# Side-chain mutations in a minibinder against an SseB N-terminal domain protein

A surface that mixes exposed strand edges, nonpolar patches and many carboxylates asks a binder to pair backbones and bury hydrocarbon without stranding charges away from water. The SseB protein N-terminal domain-containing protein from Planctomycetia posed this problem for a 63-residue minibinder. All structures and effects on binding described here were computed, not measured.

Target sequence: MSDSTPNVHEAINNGDVPDIHSKILASEFILLSTSKAGENEEENVGALTAELEDVEVLIAFTSEENAKAFVDEMDDLFAEDESVDGILVNGSAMLEYMPDGYGLLLDPELEPCSLMKPDVTASVLALQN

Starting binder: QEEEAEAVVVRLRRFGKEARFKFHPNALLYAAIRAAKSGESDADLYTFTKNPDGSVTVTRRRR

A model of the two together, with the target as the first chain:
Amino acid sequence: MSDSTPNVHEAINNGDVPDIHSKILASEFILLSTSKAGENEEENVGALTAELEDVEVLIAFTSEENAKAFVDEMDDLFAEDESVDGILVNGSAMLEYMPDGYGLLLDPELEPCSLMKPDVTASVLALQN
Amino acid sequence: QEEEAEAVVVRLRRFGKEARFKFHPNALLYAAIRAAKSGESDADLYTFTKNPDGSVTVTRRRR
Repeated sequence: MSDSTPNVHEAINNGDVPDIHSKILASEFILLSTSKAGENEEENVGALTAELEDVEVLIAFTSEENAKAFVDEMDDLFAEDESVDGILVNGSAMLEYMPDGYGLLLDPELEPCSLMKPDVTASVLALQN
Repeated sequence: QEEEAEAVVVRLRRFGKEARFKFHPNALLYAAIRAAKSGESDADLYTFTKNPDGSVTVTRRRR
């Protein structure tokens, strides 16, 4: 659970596909999603993602504290009086939710942080069954 | 315009590059959040709220 966080970042930075897969499956992650007023506009619910250069990545956090820090730092992304939802998911579910062709960016602007490029992500997903 | 309004460009210092943040539609995540909010699932939910003073309040939905 919490003790696997540094190992996930290290595995990603090493590019070791089997190790990344194993560490992700042993971990839990917080995904952020837009929160619409009243939940009545549910068709527009989406996962926080980013375009970094020419790659798309899903944003995930290894702890509540990291997710909070990110929201705190991103004043331009989160307007005053707005809310964003977070949900704790296990690593298998996070991989299942991964959009096709996306990579993964864990704990952006925090230490440690890591970027799993789309090609590495695809290789990891191939191990997911 | 609200259609792309929340796209935020941030310089990621670790990479020396700019990132453009957006919310991407995700049916599986939507279903998971709905299930947790309705009590059909016991997944931990959080709400992060920007307060008027710039701070962030974390509300944890426990079951």

The binder's second and third strands paired with target strands around T49 and G86, and its helix lay against target I87 and Y97. Each variant carried binder mutations made on the incumbent, the best design so far, and these were carried forward only if the variant surpassed it.

Variant 1. H24A+A36L changed a second-strand histidine resting on target T49 and P99, and a helix alanine grazing target I87. Predicted affinity decreased. Binder A24 kept its backbone pairing but lost the ring's contacts, which the closer fit of binder L36 to I87 apparently did not repay.

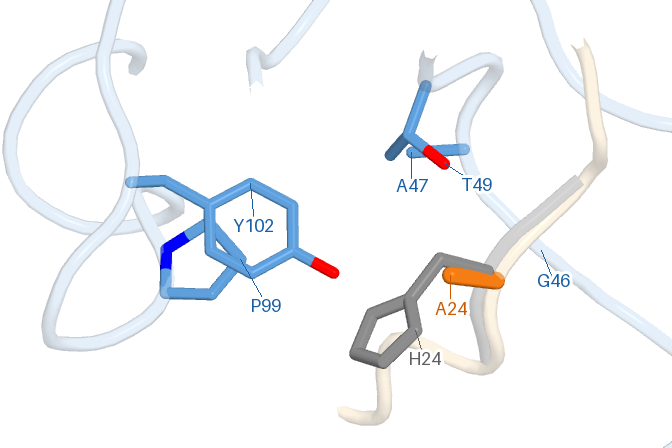
H24A is shown with target T49 and P99, with the old side chain gray, the new one orange and target residues blue. Only one of the repeated predictions is pictured each time, with dashes for its possible hydrogen bonds; only those that persist from model to model count as bonds in the text.

Variant 2. E6N+F48K altered a loop glutamate without a steady partner and a third-strand phenylalanine seated among target L32, A67, K68, V71 and V84. The calculation disfavored the pair. The lysine touched V71 and formed a salt bridge with target D72, probably a poor exchange for filling a largely nonpolar pocket.

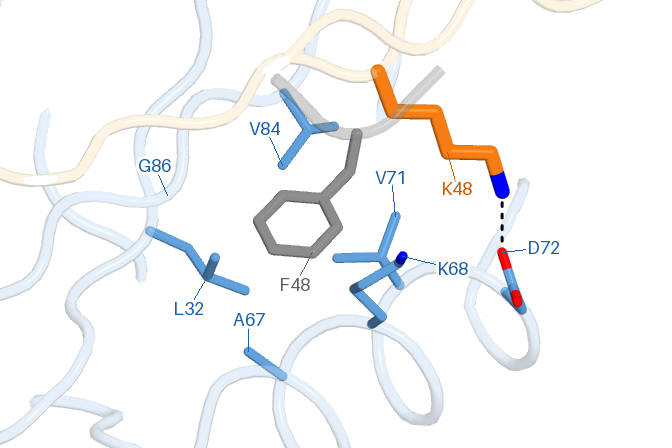
F48K is shown with target L32, V71, D72 and V84.

Variant 3. L29D+K50Y replaced a helix leucine lying on target L31, A47 and Y97, and a third-strand lysine salt-bridged to target D75. The combination was predicted to be severely damaging, and no reliable bound arrangement emerged. Burying a carboxylate and losing the salt bridge were both plausible causes.

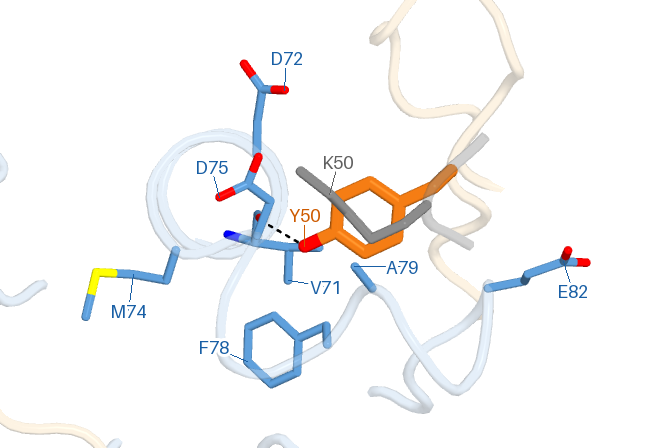
K50Y is shown with target D72, D75 and A79.

Variant 4. V10T+R14Q changed a first-strand valine touching target M74 and a loop arginine paired with target E111. Predicted affinity was essentially unchanged. Threonine still met M74, while glutamine hydrogen-bonded to the backbone of target L110, perhaps offsetting the lost salt bridge.

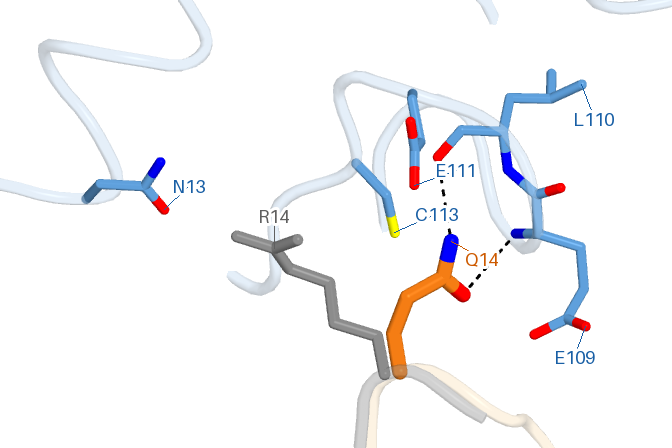
R14Q is shown with target L110, E111 and C113.

Variant 5. L45W+G54Y enlarged a third-strand leucine against target I87 and a fourth-strand glycine near target D72. The pair was predicted to be tolerated. Both rings only brushed the target, suggesting that their bulk buried little additional surface.

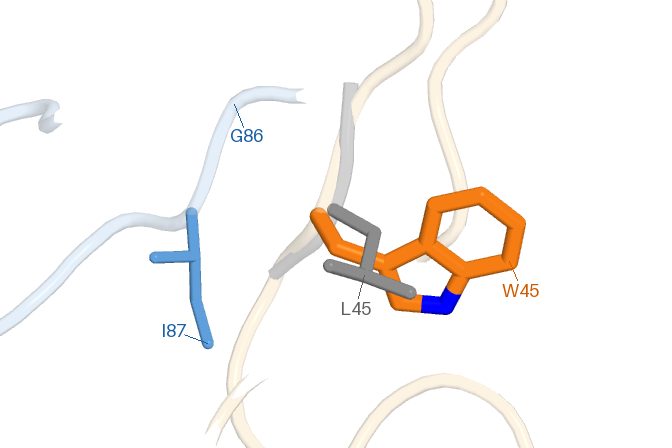
L45W is shown with target G86 and I87.

Variant 6. K22R+L28R replaced a second-strand lysine whose backbone paired with target T49, and a helix leucine against target E96 and Y97. Predicted affinity increased, making this the incumbent. Binder R22 added a salt bridge to target E56, while binder R28 kept the leucine's neighbors and hydrogen-bonded to the E96 backbone. Either arginine may have helped by adding a polar contact while preserving existing ones.

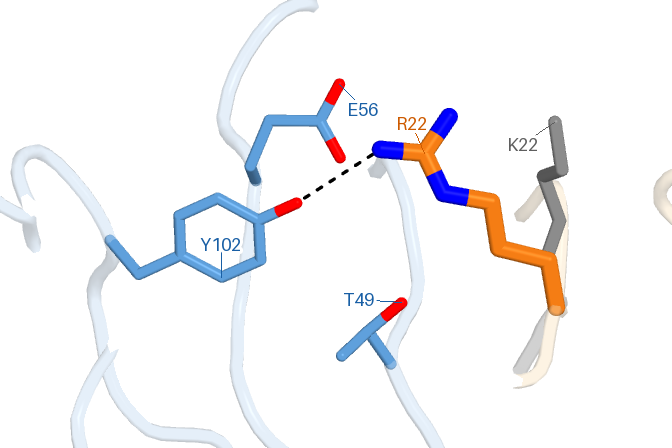
K22R is shown with target T49, E56 and Y102.

Variant 7. F21H+F48Y changed the second-strand ring nestled among target L48, A50, I59, F70 and L77, and the ring beside target L32 and V71. The variant was inferior by the score. Tyrosine retained most of its pocket and hydrogen-bonded to target E64, whereas histidine made only glancing contacts. The smaller, more polar histidine was thus the likelier cause, although it was not tested alone.

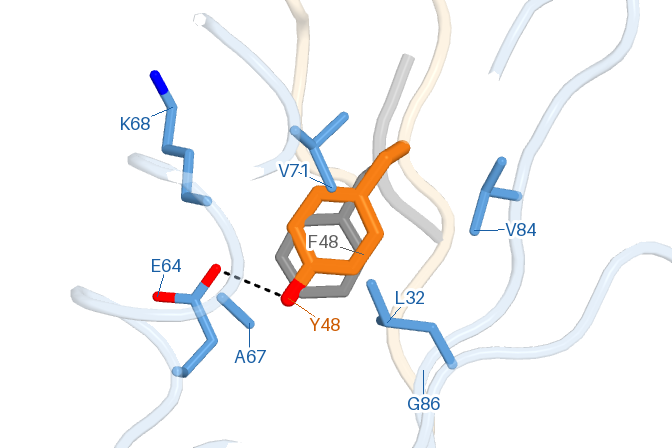
F48Y is shown with target L32, E64 and V71.

Variant 8. L29A+R34G truncated two helix residues, the leucine on target L31, A47 and Y97 and an arginine skimming target E42. Predicted affinity decreased sharply. Alanine scarcely reached the nonpolar patch, and glycine had no lasting partner. Lost packing and glycine's tendency to destabilize helices could both have contributed.

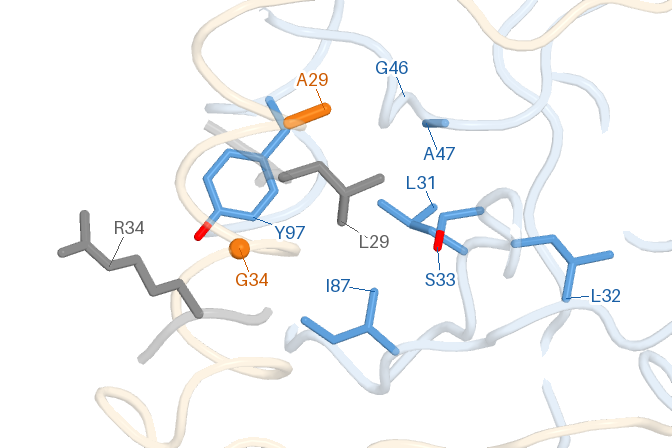
L29A+R34G is shown with target L31, A47 and Y97.

Variant 9. A36M+Y46L changed the helix alanine near target I87 and a third-strand tyrosine covering target I30, E64 and G86. It was disfavored by the calculation. Methionine reached I87, but binder A43 lost that contact, as in variant 1, and leucine fell short of I30. Crowding at position 36 or reduced coverage at 46 may have been responsible.

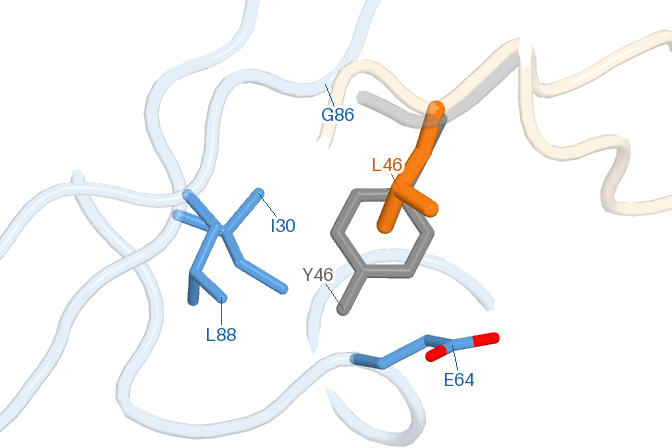
Y46L is shown with target I30, E64 and G86.

Variant 10. L29I+V56Q altered the leucine on target L31, A47 and Y97 and a fourth-strand valine against target K68, V71 and D72. The pair was predicted to be damaging. Isoleucine kept the same partners, while glutamine gave up D72 and hydrogen-bonded to the K68 backbone. Binder N26 also lost its backbone bond to target V45, hinting at a shifted fit, but the contacts offered no clear explanation.

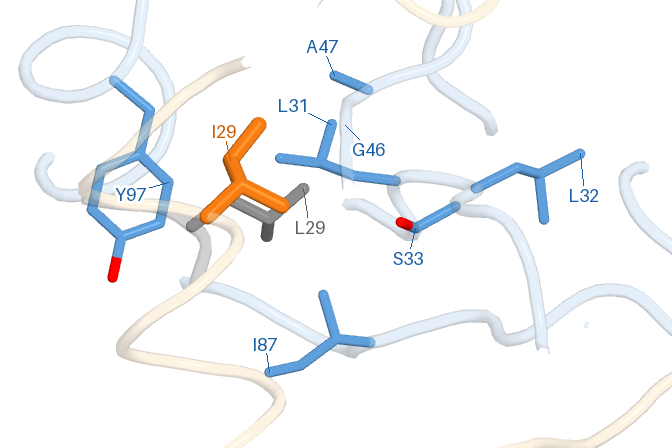
L29I is shown with target L31, A47 and Y97.

Variant 11. A27P+D44E changed a helix alanine with no steady target partner and a loop aspartate that touched target L88 and paired with its backbone. The calculation was indifferent. Proline stayed clear of the target, and glutamate preserved both charge and contacts, consistent with a conservative exchange.

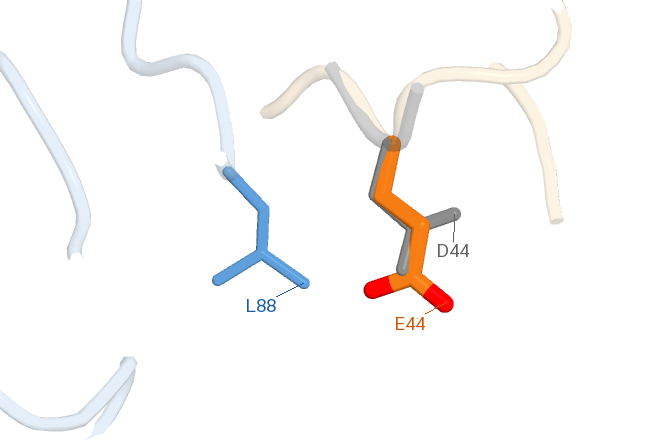
D44E is shown with target L88.

Variant 12. F23W+P25E replaced a second-strand phenylalanine against target S33, T34, G46, L48 and V84, and a nearby proline grazing target V45. Predicted affinity held level. Tryptophan extended to target L32, A47 and F78, and glutamate met target N44. Binder R28 lost its hydrogen bond to target E96, possibly cancelling any gain.

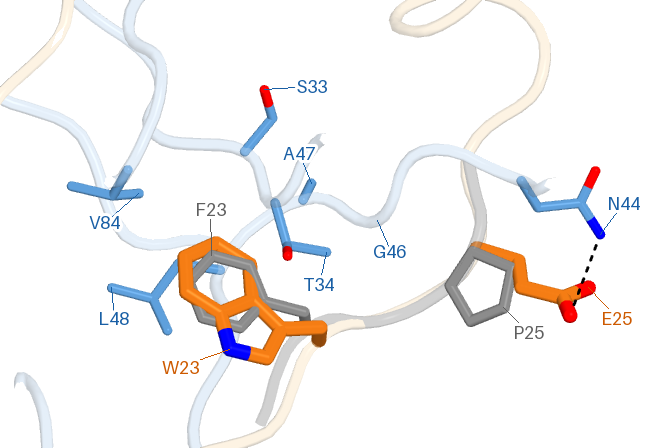
F23W+P25E is shown with target T34, N44, L48 and V84.

Variant 13. L12E+F23D put carboxylates in place of a first-strand leucine touching target L52 and E109 and the ring beside target L48 and V84. Predicted affinity decreased. Glutamate disengaged, perhaps repelled by E109. Aspartate hydrogen-bonded to target T34 but abandoned the nonpolar contacts, probably at a net cost.

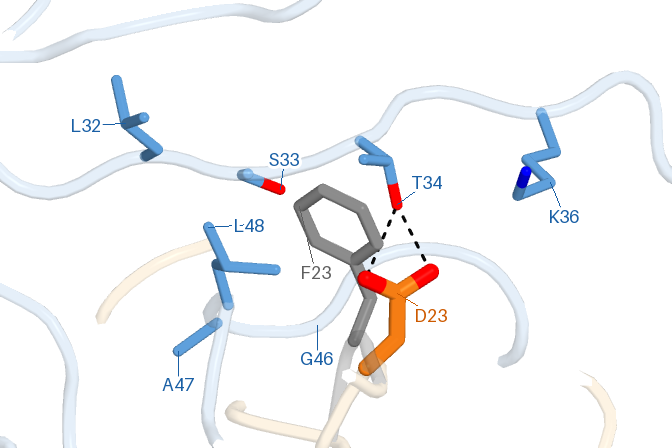
F23D is shown with target S33, T34 and L48.

Variant 14. F21A+A32V removed the ring lodged among target L48, A50, I59, F70 and L77, and enlarged a helix alanine on target Y97. The result was inferior by the score. Binder A21 retained only L77, and the valine met target I87 instead of Y97. An emptied hydrophobic pocket was the simplest interpretation, in line with variant 7.

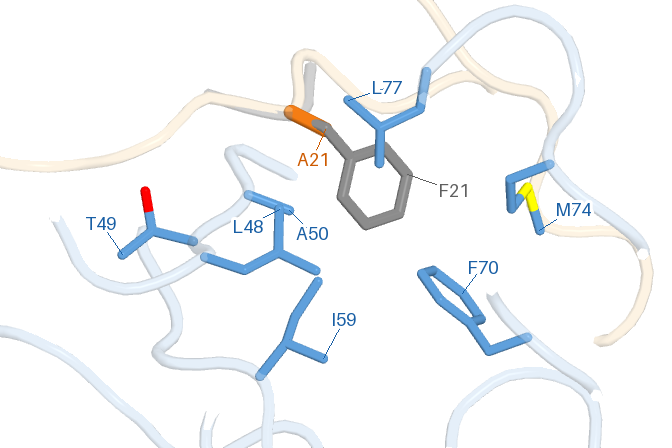
F21A is shown with target L48, I59, F70 and L77.

Variant 15. E2I+D44V replaced two acidic loop residues, one without a stable contact and the other paired with target L88. The calculation favored this variant, which became the incumbent. New contacts did not explain it, since isoleucine remained free and valine behaved as aspartate had. Removing two negative charges may have eased repulsion from the acidic target, which would fit the neutral result when D44E kept the charge.

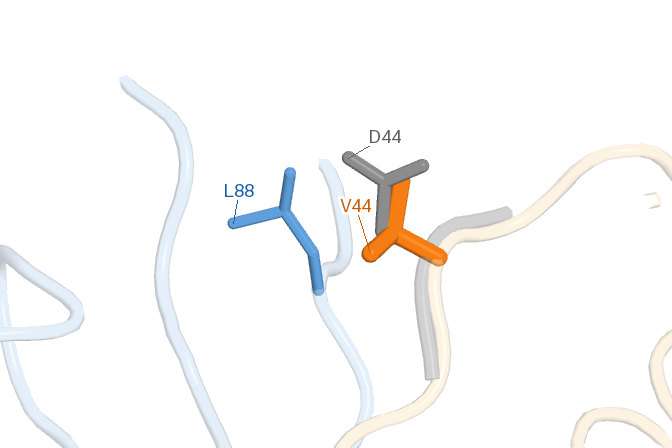
D44V is shown with target L88.

Variant 16. K17R+F48R changed a second-strand lysine against target E53 and the phenylalanine enclosed by target L32, A67, K68, V71 and V84. It was strongly disfavored by the calculation. The arginines formed salt bridges with target E53 and D75, respectively, but binder R48 kept only V71 from the ring's packing. As in variant 2, ion pairing seemed unable to replace a filled pocket.

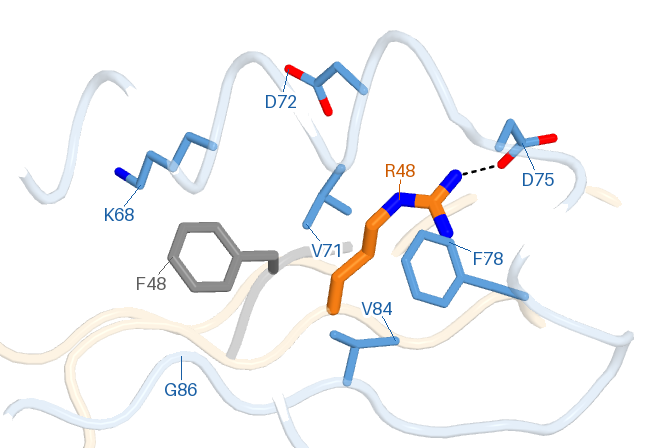
F48R is shown with target V71, D75 and V84.

Variant 17. I2F+K37R altered a loop isoleucine and a helix lysine, neither of which steadily touched the target in the incumbent. The variant was superior by the score, and both mutations were kept. Phenylalanine settled against target L77, as did binder V10, and arginine formed a salt bridge with target D85. The added nonpolar burial, the ion pair or both could have supplied the gain.

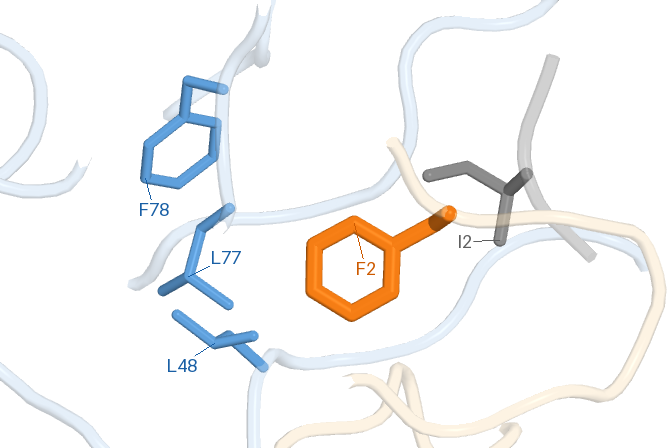
I2F is shown with target L48, L77 and F78, with the old binder laid onto the new pose.

Variant 18. A19D+F23W changed a second-strand alanine lightly touching target A50, E51 and L52, and the phenylalanine beside target L48 and V84. Predicted affinity decreased steeply. Aspartate found no steady partner, tryptophan again reached target L32 and F78, and the binder's first strand lost contacts with target M74 and L77. Because F23W had been tolerated in variant 12, suspicion fell on the new carboxylate near E51, though the backgrounds differed.

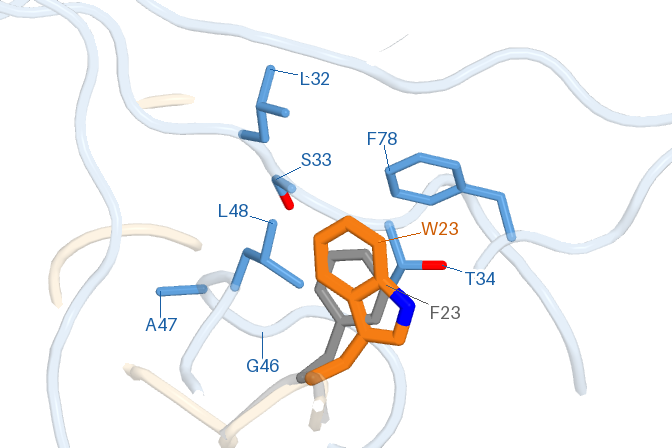
F23W is shown with target L32, L48 and F78.

The best design was variant 17, which carried E2F+K22R+L28R+K37R+D44V relative to the start. It was far superior to the starting binder by the score, and its interface was predicted with confidence.

Final binder: QFEEAEAVVVRLRRFGKEARFRFHPNARLYAAIRAARSGESDAVLYTFTKNPDGSVTVTRRRR

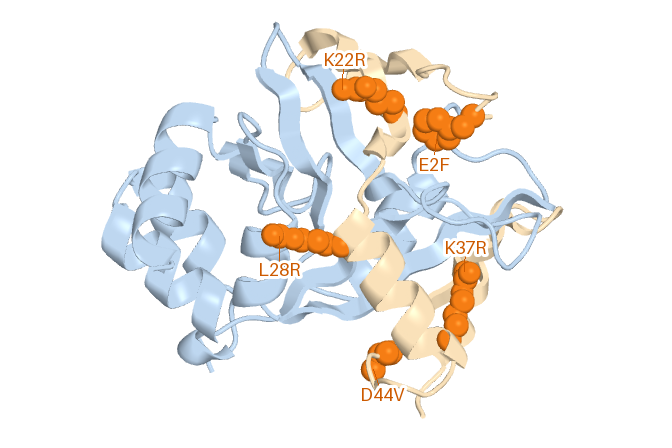
The final complex is shown with the target pale blue, the binder pale orange and side chains that differ from the start as orange spheres.

Overall, the predictions favored a binder that paired its strands with the target's, through binder positions 20, 22 and 24 on one side and 44, 46, 48 and 50 on the other, and kept the adjoining nonpolar patches covered. The preferred binder residues were phenylalanine at 21 and 48, a large aromatic at 23 and leucine at 29. Retaining binder L12, H24, Y46, K50 and V56 also appeared useful, although paired mutations left individual contributions uncertain.

Around that core, the calculation favored binder arginines at 22, 28 and 37, facing target E56, E96 and D85, and nonpolar residues in place of acids at binder positions 2 and 44. It disfavored variants that shrank the core side chains, traded their packing for salt bridges, or placed carboxylates at binder positions 12, 19, 23 or 29.